Designing an antibody Fv against an archaeal TrmB domain protein

The target is an archaeal protein containing the N-terminal domain of the transcription regulator TrmB. Its binding site is rich in arginine and spans a helical surface, neighbouring strands and a loop. All structures and outcomes here come from computation, so they are plausible predictions that no measurement has confirmed.

Target sequence: MLEAKSIICAHDHSIDFVMQCLLGIREMESDLYFALLEKPGTPNELSDRIEKSRSLIQRALQNLVAFGLAYRKPVRRARGRAYEYAAVSKDDAKKIMRKALKKWTDNIEKAIEEW

Starting Fv: VH: QVQLQESGPGLVAPSQSLSITCTVSGFSMEDYFINWVRQPPGKGLEWLGMILPDGDADYNSALKSRLSISKDNSKSQVFLKMNSLHTDDTARYYCARDNEDYLDYWGQGTTVTVSS VL: DIVLTQSPASLSASVGETVTITCRASGNIDDDLAWYQQKQGKSPQLLVYYADNLADGVPSRFSGSGSGTQYSLKINSLQPDDFGSYYCQHDDEWITFGGGTKLEIK

Backbone model:
């Protein structure tokens, strides 16, 4: 089997690298997904848990939601109100990643076909 | 398209009650907090309170005894009621959607004048 | 109970100038600060959230900055449409607004 050096997603089979490569998310976002999969949290709770600024956490959460990897619900906390984020299941994340892979390969196949 | 629209009485007498309806579209009230904010003529913004998806509400402590916020999810409506009106309650009243500690969409507001 | 103090209360400037509006909090608010623009007779509109994030559709000539207790909104190359009132906002147990800054054409 020929190993293609120019295919970045094929270099590393760790799930965090594959997720970053297929979905175009950053290391911070994949790390946050797995942290949420372990335990849901509000941006303040996640900022404390991960030891990153609230602003950085908020941006990463917005990106995860945009990719469909996380969701949130309004909740009450002792300090008033917040949104609690949770990761979608591993099975749902796999579906998202497989859909992205199919889109990638279909686009490449189309370009080859039309040459 | 996210939209909020306020509807209120316009003119109300002192000591009476004010009722304002906020009708929302383009999002679910189960997913967001809705806030009420007012602005007296020529003055700044004052937060009145907000309602949670489950119908629980928080209020500005200075006004809490006179305020009630409720909603009807089936009609996509949030209601503000204020009792014992004073002329100082004359203002433009807004509803606004909360998104992570900031108000990303506002209604156009409705003016309520408290006068005899 | 956080108090937000905006300065200046009013400001006159010409089209093309750069202006800076400040918001000082009575205690550390950890970047939990938003900026709103309100044009005459209109509703407030979100400009900046979490101190330095531009809301969608806001021109890049607007920028927020600051930390701790001191925050600023900067408007580069003023346009005619930028004149109006500006409010900062913090959210703790409840929402608090600054007193506002009126930006007028010189």
């Amino acid at each position: 089997m020929l190993e293609a050096k120019s295919i970045i997603c094929a270099h590393d089979h760790s799930i965090d690298f594959v997720m970053q490569c297929l979905l175009g998310i950053r290391e911070m976002e994949s790390d946050l997904y797995f942290a949420l999969l372990e335990k849901p949290g509000t941006p303040n709770e996640l900022s404390d848990r991960i030891e990153k600024s609230r602003s950085l956490i908020q941006r990463a959460l917005q990106n995860l939601v945009a990719f469909g990897l996380a969701y949130r619900k309004p909740v009450r906390r002792a300090r008033g109100r917040a949104y609690e984020y949770a990761a979608v299941s591993k099975d749902d994340a796999k579906k998202i990643m497989r859909k992205a892979l199919k889109k990638w390969t279909d686009n490449i196949e189309k370009a080859i076909e039309e040459w | 398209q996210v939209q909020l629209q306020e509807s209120g009485p316009g003119l109300v007498a002192p000591s009476q009650s004010l009722s304002i309806t906020c009708t929302v579209s383009g999002f679910s009230m189960e997913d967001y907090f809705i806030n009420w904010v007012r602005q007296p003529p020529g003055k700044g913004l004052e937060w009145l309170g907000m309602i949670l998806p489950d119908g629980d509400a928080d209020y500005n402590s200075a006004l809490k005894s006179r305020l009630s916020i409720s909603k009807d999810n089936s009609k996509s409506q949030v209601f503000l009621k204020m009792n014992s009106l004073h002329t100082d309650d004359t203002a433009r009243y807004y509803c606004a959607r909360d998104n992570e500690d900031y108000l990303d969409y506002w209604g156009q507001g409705t003016t309520v004048t408290v006068s005899s | 109970d956080i108090v937000l103090t905006q300065s200046p209360a009013s400001l006159s400037a010409s089209v093309g100038e750069t202006v800076t509006i400040t918001c000082r909090a009575s205690g550390n608010i950890d970047d939990d600060l938003a900026w709103y623009q309100q044009k005459q007779g209109k509703s407030p509109q979100l400009l900046v959230y979490y101190a330095d994030n531009l809301a969608d559709g806001v021109p890049s000539r607007f920028s927020g900055s600051g930390s701790g207790t001191q925050y600023s909104l900067k408007i580069n190359s003023l346009q005619p449409d930028d004149f109006g009132s500006y409010y900062c906002q913090h959210d703790d147990e409840w929402i608090t607004f600054g007193g506002g800054t009126k930006l007028e054409i010189k």

The prefixes H: and L: mark the binder's heavy and light chains, and residues without a prefix belong to the target. Numbering is sequential along each chain. Each trial makes a substitution in the running best, initially the starting Fv, and is compared with it.

1. What does isoleucine in place of L:Asn53, in CDR-L2, do? Predicted binding is essentially unchanged. The asparagine hydrogen-bonds to Ser55, whereas isoleucine rests against Ser55, Gln58 and Arg59. Added packing appears to offset the lost bond, and the running best stays.

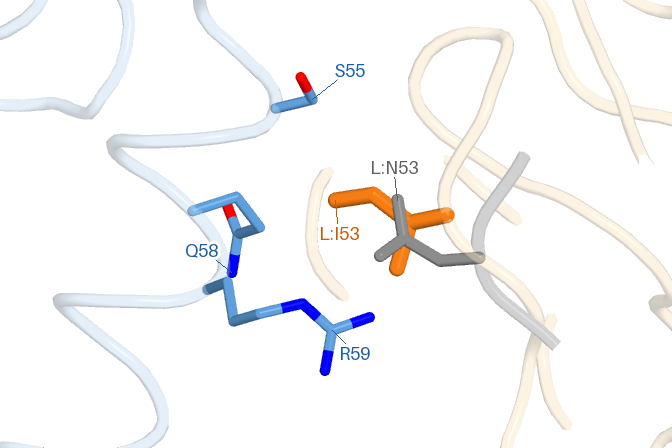
Isoleucine (orange) in place of L:Asn53 (gray), with the target's Ser55, Gln58 and Arg59 (blue). Here and below, any dashes link polar atoms that lie close in one sampled model; only those that persist from model to model count as bonds in the text.

2. How does histidine in place of L:Ile95, in CDR-L3, fare? It makes no appreciable predicted difference. Isoleucine only grazes Arg81, and histidine hydrogen-bonds to it. The new bond may merely replace one with water, and the substitution is not kept.

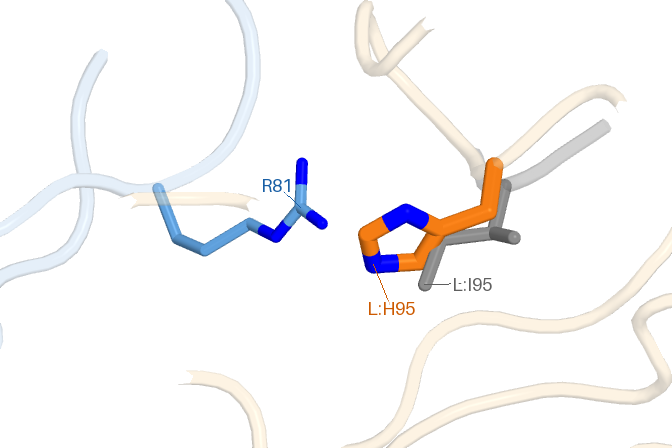
Histidine in place of L:Ile95, with Arg81.

3. What follows from asparagine in place of L:Tyr50, in CDR-L2? Predicted binding stays about level. Tyrosine hydrogen-bonds to Arg54 and lies against it and Gln58; asparagine bonds to both and touches Ser55. Arg54 also swaps a salt bridge with H:Glu100 for one with L:Asp32. These exchanges seem to cancel, so tyrosine stays.

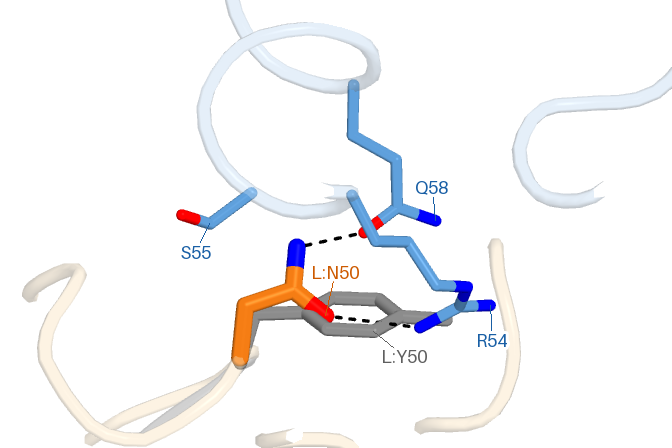
Asparagine in place of L:Tyr50, with Arg54, Ser55 and Gln58.

4. And tryptophan in place of L:Tyr50? The result is a predicted gain. Tryptophan gives up tyrosine's contacts with Arg54 and both packs against and hydrogen-bonds to Gln58, which H:Glu100 no longer leans on. The broader ring probably covers this helical surface better. This design becomes the running best.

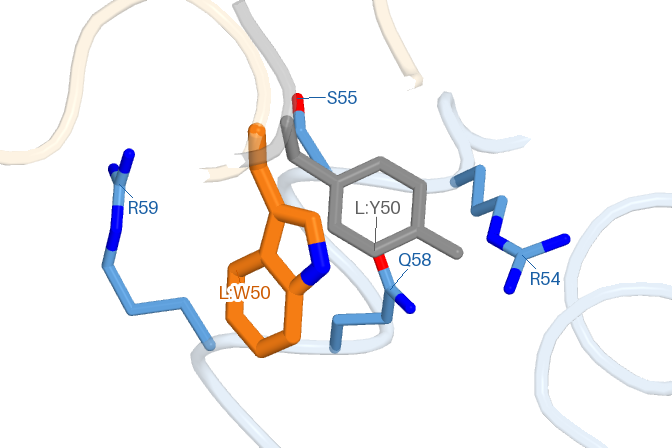
Tryptophan in place of L:Tyr50, with Arg54, Ser55, Gln58 and Arg59.

5. What happens with tyrosine in place of H:Phe33, in CDR-H1? Predicted binding is reduced. Phenylalanine nestles among Pro74, Arg81, Ala82 and Tyr83. Tyrosine adds hydrogen bonds to the backbone of Val75 and Ala82 but stops packing against Ala82, and light-chain bonds to Gln58, Arg59 and Arg81 disappear. Accommodating the hydroxyl may shift the whole Fv.

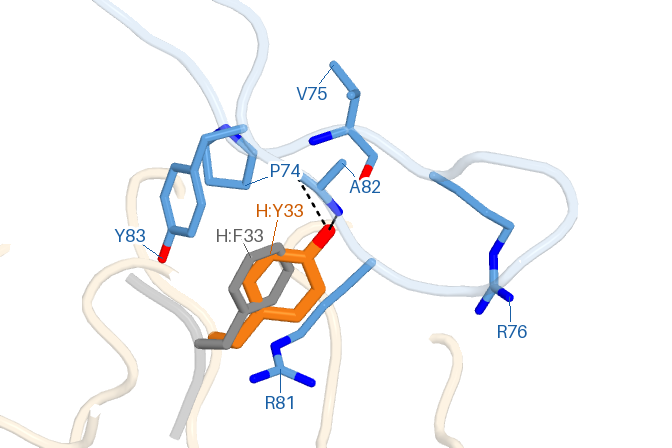
Tyrosine in place of H:Phe33, with Pro74, Val75, Arg81, Ala82 and Tyr83.

6. What comes of tryptophan in place of H:Tyr32, also in CDR-H1? It brings a predicted loss. Tyrosine brushes Arg72, Pro74 and Tyr83, while tryptophan brushes only Arg72 and Tyr83. Elsewhere, H:Asp101 gains a hydrogen bond to Gln58 and L:Asp92 loses a backbone bond to Arg81. These small shifts offer no clear explanation.

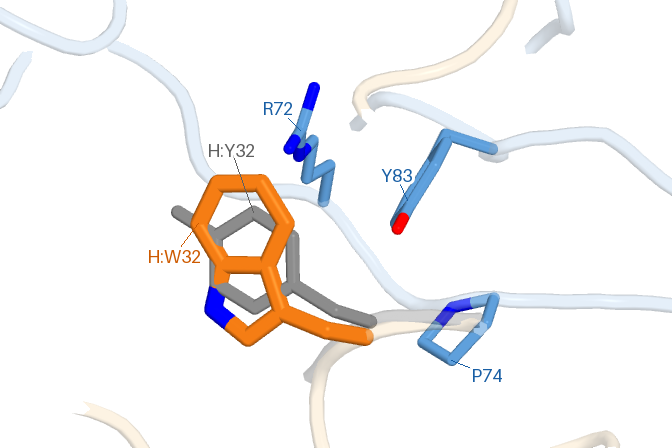
Tryptophan in place of H:Tyr32, with Arg72, Pro74 and Tyr83.

7. How does lysine in place of H:Tyr32 compare with the running best? Predicted binding is reduced. Lysine lies against Tyr83 and brings positive charge near Arg72. Backbone hydrogen bonds vanish from H:Phe33 to Tyr83, and from L:Asp92 and L:Glu93 to Arg81, suggesting a looser fit along the strand.

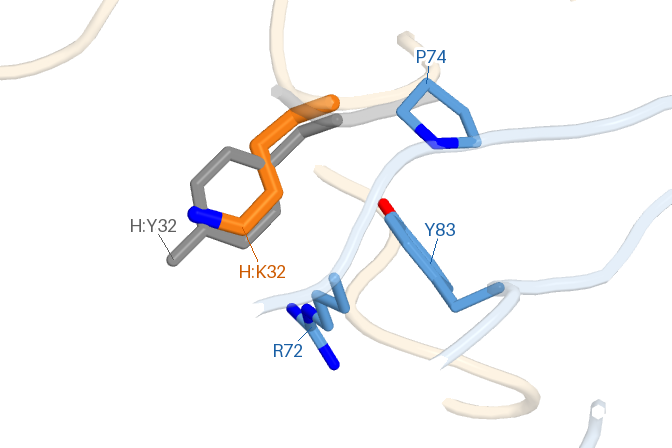
Lysine in place of H:Tyr32, with Arg72, Pro74 and Tyr83.

8. What is the effect of proline in place of H:Asp101, in CDR-H3? A loss is predicted. Aspartate forms a salt bridge with Arg54, whereas proline merely skims Arg81. Hydrogen bonds to Gln58, Arg81 and Tyr83 are lost elsewhere. Both the missing charge and proline's constraint on the loop could contribute.

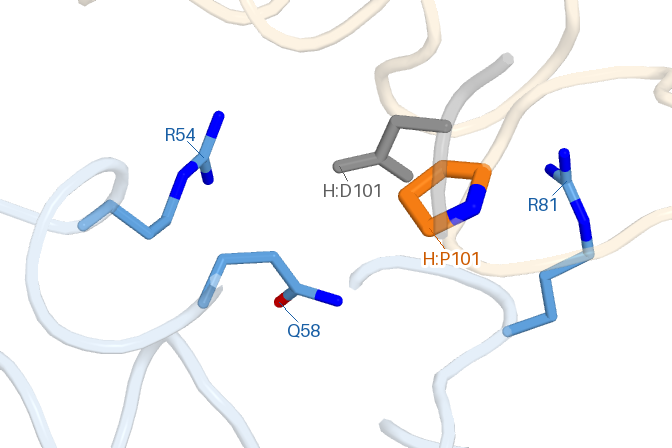
Proline in place of H:Asp101, with Arg54, Gln58 and Arg81.

9. What about valine in place of H:Tyr32? This gives a predicted loss. Valine keeps faint contact with Pro74 and Tyr83 but no longer reaches Arg72, and the L:Asp92 backbone bond to Arg81 goes. Tyrosine may help shape its own loop, though the contacts cannot establish that.

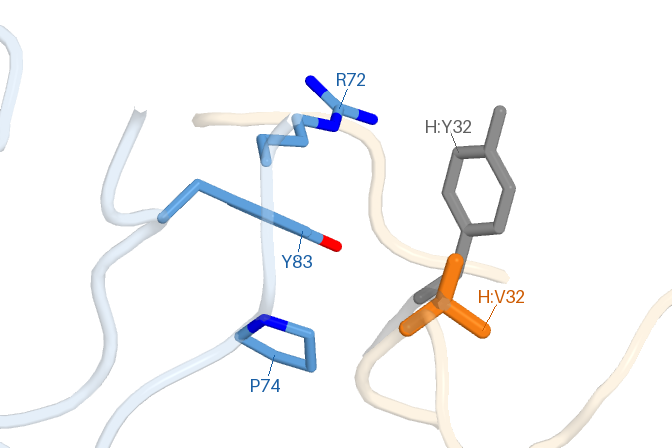
Valine in place of H:Tyr32, with Arg72, Pro74 and Tyr83.

10. Where does proline in place of L:Glu93, in CDR-L3, lead? Predicted binding is improved. Like glutamate, proline sits against Arg79 and makes a backbone hydrogen bond to Arg81. L:Trp94 now settles onto Gly80, although L:Asp92 loses its bond to Arg81. Proline plausibly steadies the loop in a suitable shape, and it joins the running best.

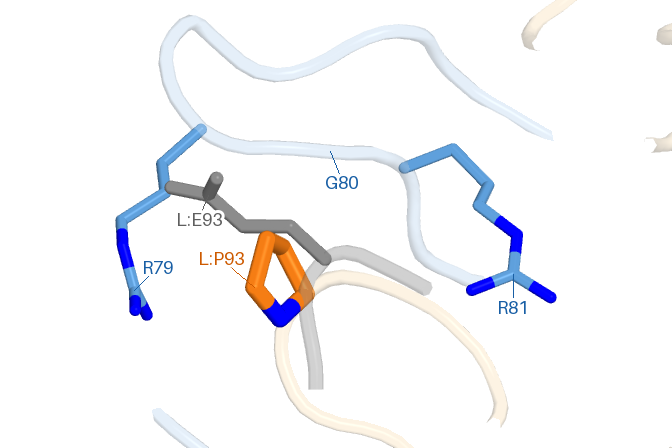
Proline in place of L:Glu93, with Arg79, Gly80 and Arg81.

11. What does tryptophan in place of H:Leu52, in CDR-H2, bring? The predicted loss is large. Leucine rests on Arg76, while tryptophan spreads over Pro74, Val75, Arg76 and Arg81. However, H:Phe33 leaves Ala82, L:Pro93 leaves Arg79, and H:Asp98 loses its backbone bond to Tyr83. Despite new bonds elsewhere, the bulky ring seems to displace better contacts.

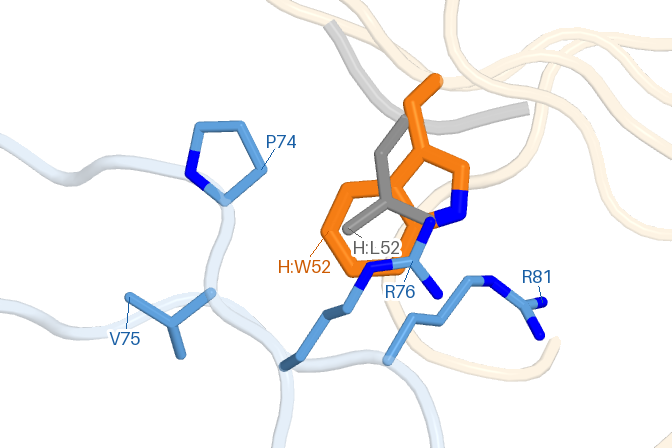
Tryptophan in place of H:Leu52, with Pro74, Val75, Arg76 and Arg81.

12. How does the design respond to leucine in place of H:Asn99, in CDR-H3? Its predicted binding is reduced. Asparagine's hydrogen bond to Arg72 gives way to packing against Arg72 and Tyr83. Nonpolar contact is apparently a poor exchange for that bond.

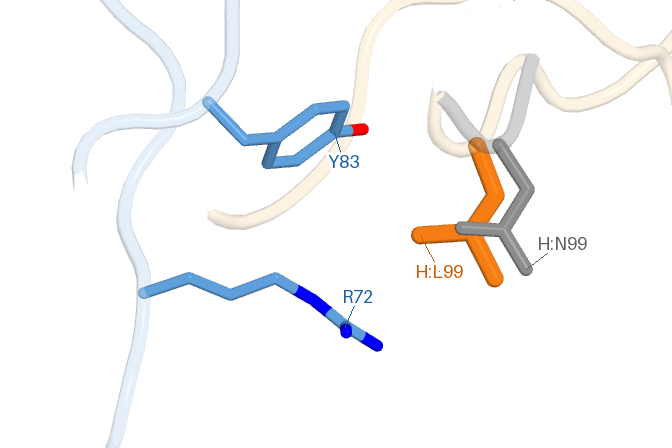
Leucine in place of H:Asn99, with Arg72 and Tyr83.

13. And to glutamate in place of H:Asn99? The prediction is a loss. A salt bridge to Arg72 replaces the hydrogen bond, and H:Glu100 gains a bond to Gln58. These contacts do not account for the result, but since leucine also loses, asparagine's compact, neutral amide may suit this loop best.

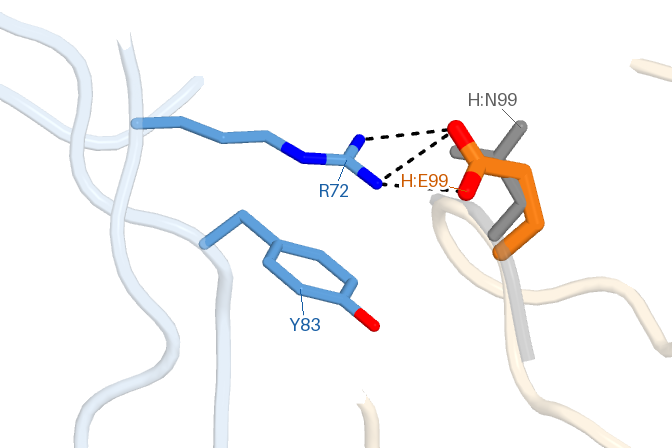
Glutamate in place of H:Asn99, with Arg72 and Tyr83.

14. What results from glutamine in place of H:Tyr32? Predicted binding is sharply reduced. Glutamine trades tyrosine's light contacts for a hydrogen bond to Tyr83, and H:Asp101 bonds to Gln58. Nothing in these changes explains so large a drop.

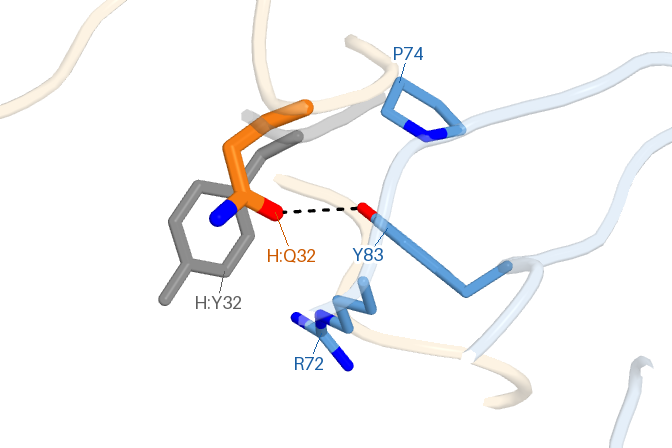
Glutamine in place of H:Tyr32, with Arg72, Pro74 and Tyr83.

15. What does glycine in place of L:Trp94, in CDR-L3, do? It causes a predicted loss. The ring's packing on Gly80 disappears, leaving only a glancing contact with Arg81, and L:Pro93 loses its hold on Arg79 and Arg81. A smaller, more flexible residue probably loosens the loop, outweighing a salt bridge gained between H:Glu100 and Arg72.

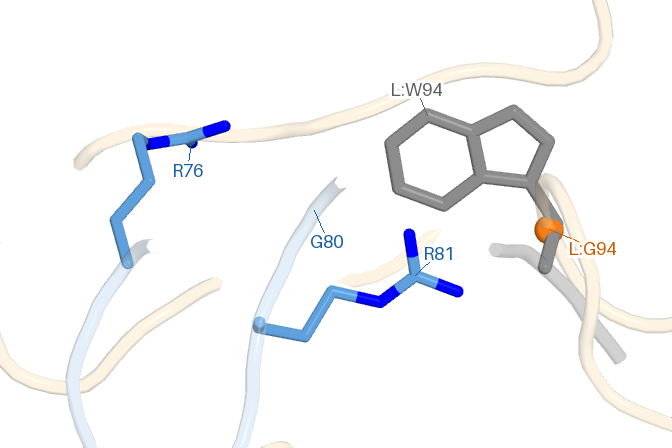
Glycine in place of L:Trp94, with Arg76, Gly80 and Arg81.

16. How does aspartate in place of H:Phe33 turn out? The predicted loss is severe. The Fv can no longer be placed on the target with confidence, so new contacts cannot be described. A small, charged group presumably cannot replace the ring between Pro74 and Tyr83, even with Arg81 nearby.

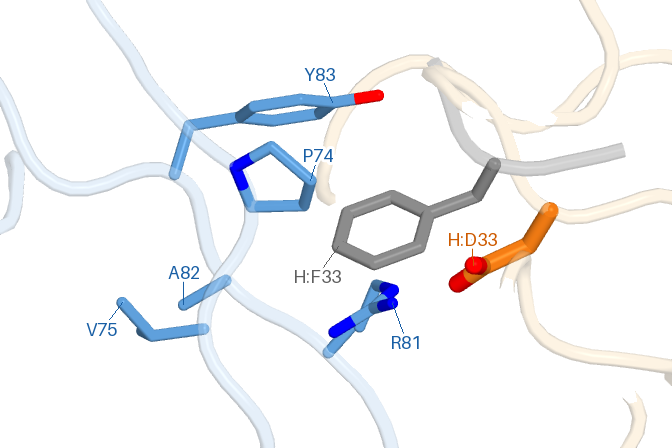
Aspartate in place of H:Phe33, with Pro74, Val75, Arg81, Ala82 and Tyr83.

17. What happens with arginine in place of H:Tyr102, in CDR-H3? Predicted binding is improved, making this the running best. Both side chains make only marginal contact with Gln62. H:Asp101 gains a hydrogen bond to Gln58, but that bond also appears in trials 5, 6 and 14, all losses, so the cause remains uncertain.

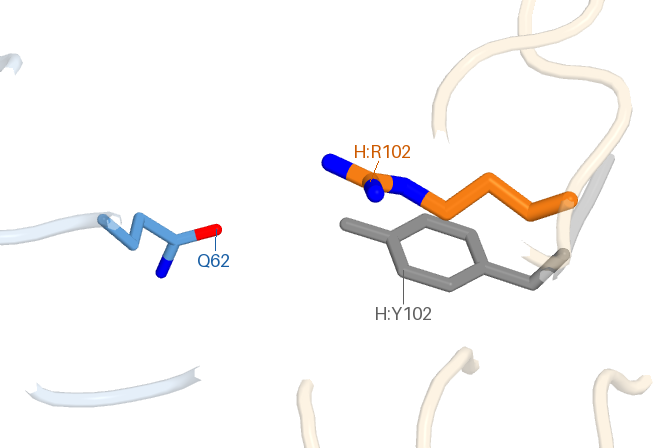
Arginine in place of H:Tyr102, with Gln62.

18. What comes of arginine in place of H:Tyr32? Predicted binding is about the same, so tyrosine stays. Arginine lies against Tyr83 with its charge near Arg72. Hydrogen bonds form from H:Asp98 to Tyr83 and L:Ile29 to Arg54, while L:Trp94 lifts off Gly80. Although the running best has changed since trial 7, this result suggests that repulsion alone does not explain lysine's loss.

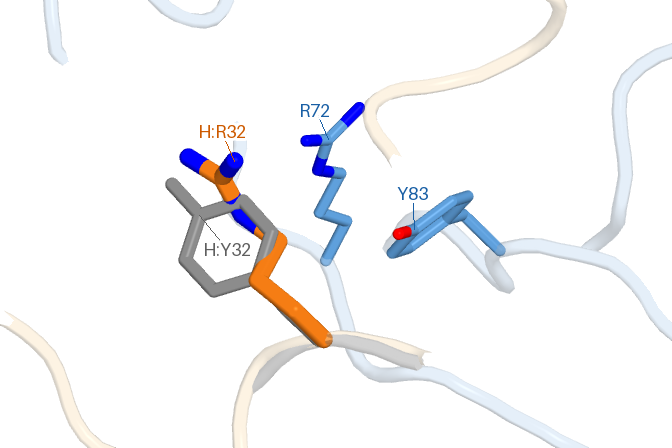
Arginine in place of H:Tyr32, with Arg72 and Tyr83.

The best design overall comes from trial 17 and carries L:Trp50, L:Pro93 and H:Arg102. Its predicted binding is greatly improved over the start, with moderate confidence in the modelled interface.

Final Fv: VH: QVQLQESGPGLVAPSQSLSITCTVSGFSMEDYFINWVRQPPGKGLEWLGMILPDGDADYNSALKSRLSISKDNSKSQVFLKMNSLHTDDTARYYCARDNEDRLDYWGQGTTVTVSS VL: DIVLTQSPASLSASVGETVTITCRASGNIDDDLAWYQQKQGKSPQLLVYWADNLADGVPSRFSGSGSGTQYSLKINSLQPDDFGSYYCQHDDPWITFGGGTKLEIK

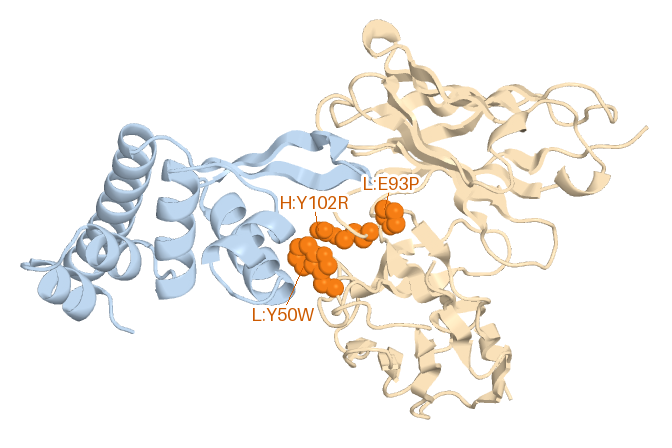
The final complex, with the target in pale blue, the binder in pale orange and side chains that differ from the start as orange spheres.

The predictions favor a binder that combines close packing with acidic partners for the target's arginines. On the strands, they favor phenylalanine at H:33 against Pro74, Arg81, Ala82 and Tyr83, a moderately sized leucine at H:52 on Arg76, and asparagine at H:99 facing Arg72. On the helix, they favor tryptophan at L:50 over Gln58 and Gln62, with H:Asp101 pairing with Arg54. At Arg79 and Gly80, they favor rigid L:Pro93 followed by bulky L:Trp94.

The final model also pairs H:Asp56 and H:Asp58 with Arg76, H:Asp98 and L:Asp91 with Arg81, and L:Asp52 with Arg59, though no trial tests these residues. Arginine is favored at H:102 and tyrosine is worth keeping at H:32, where only arginine matches it, for reasons the contacts leave open.

The predictions argue against a hydroxyl or acid at H:33, a large ring at H:52, leucine or glutamate at H:99, proline at H:101 and glycine at L:94. Even on this positively charged site, an extra salt bridge or hydrogen bond does not by itself bring a predicted gain.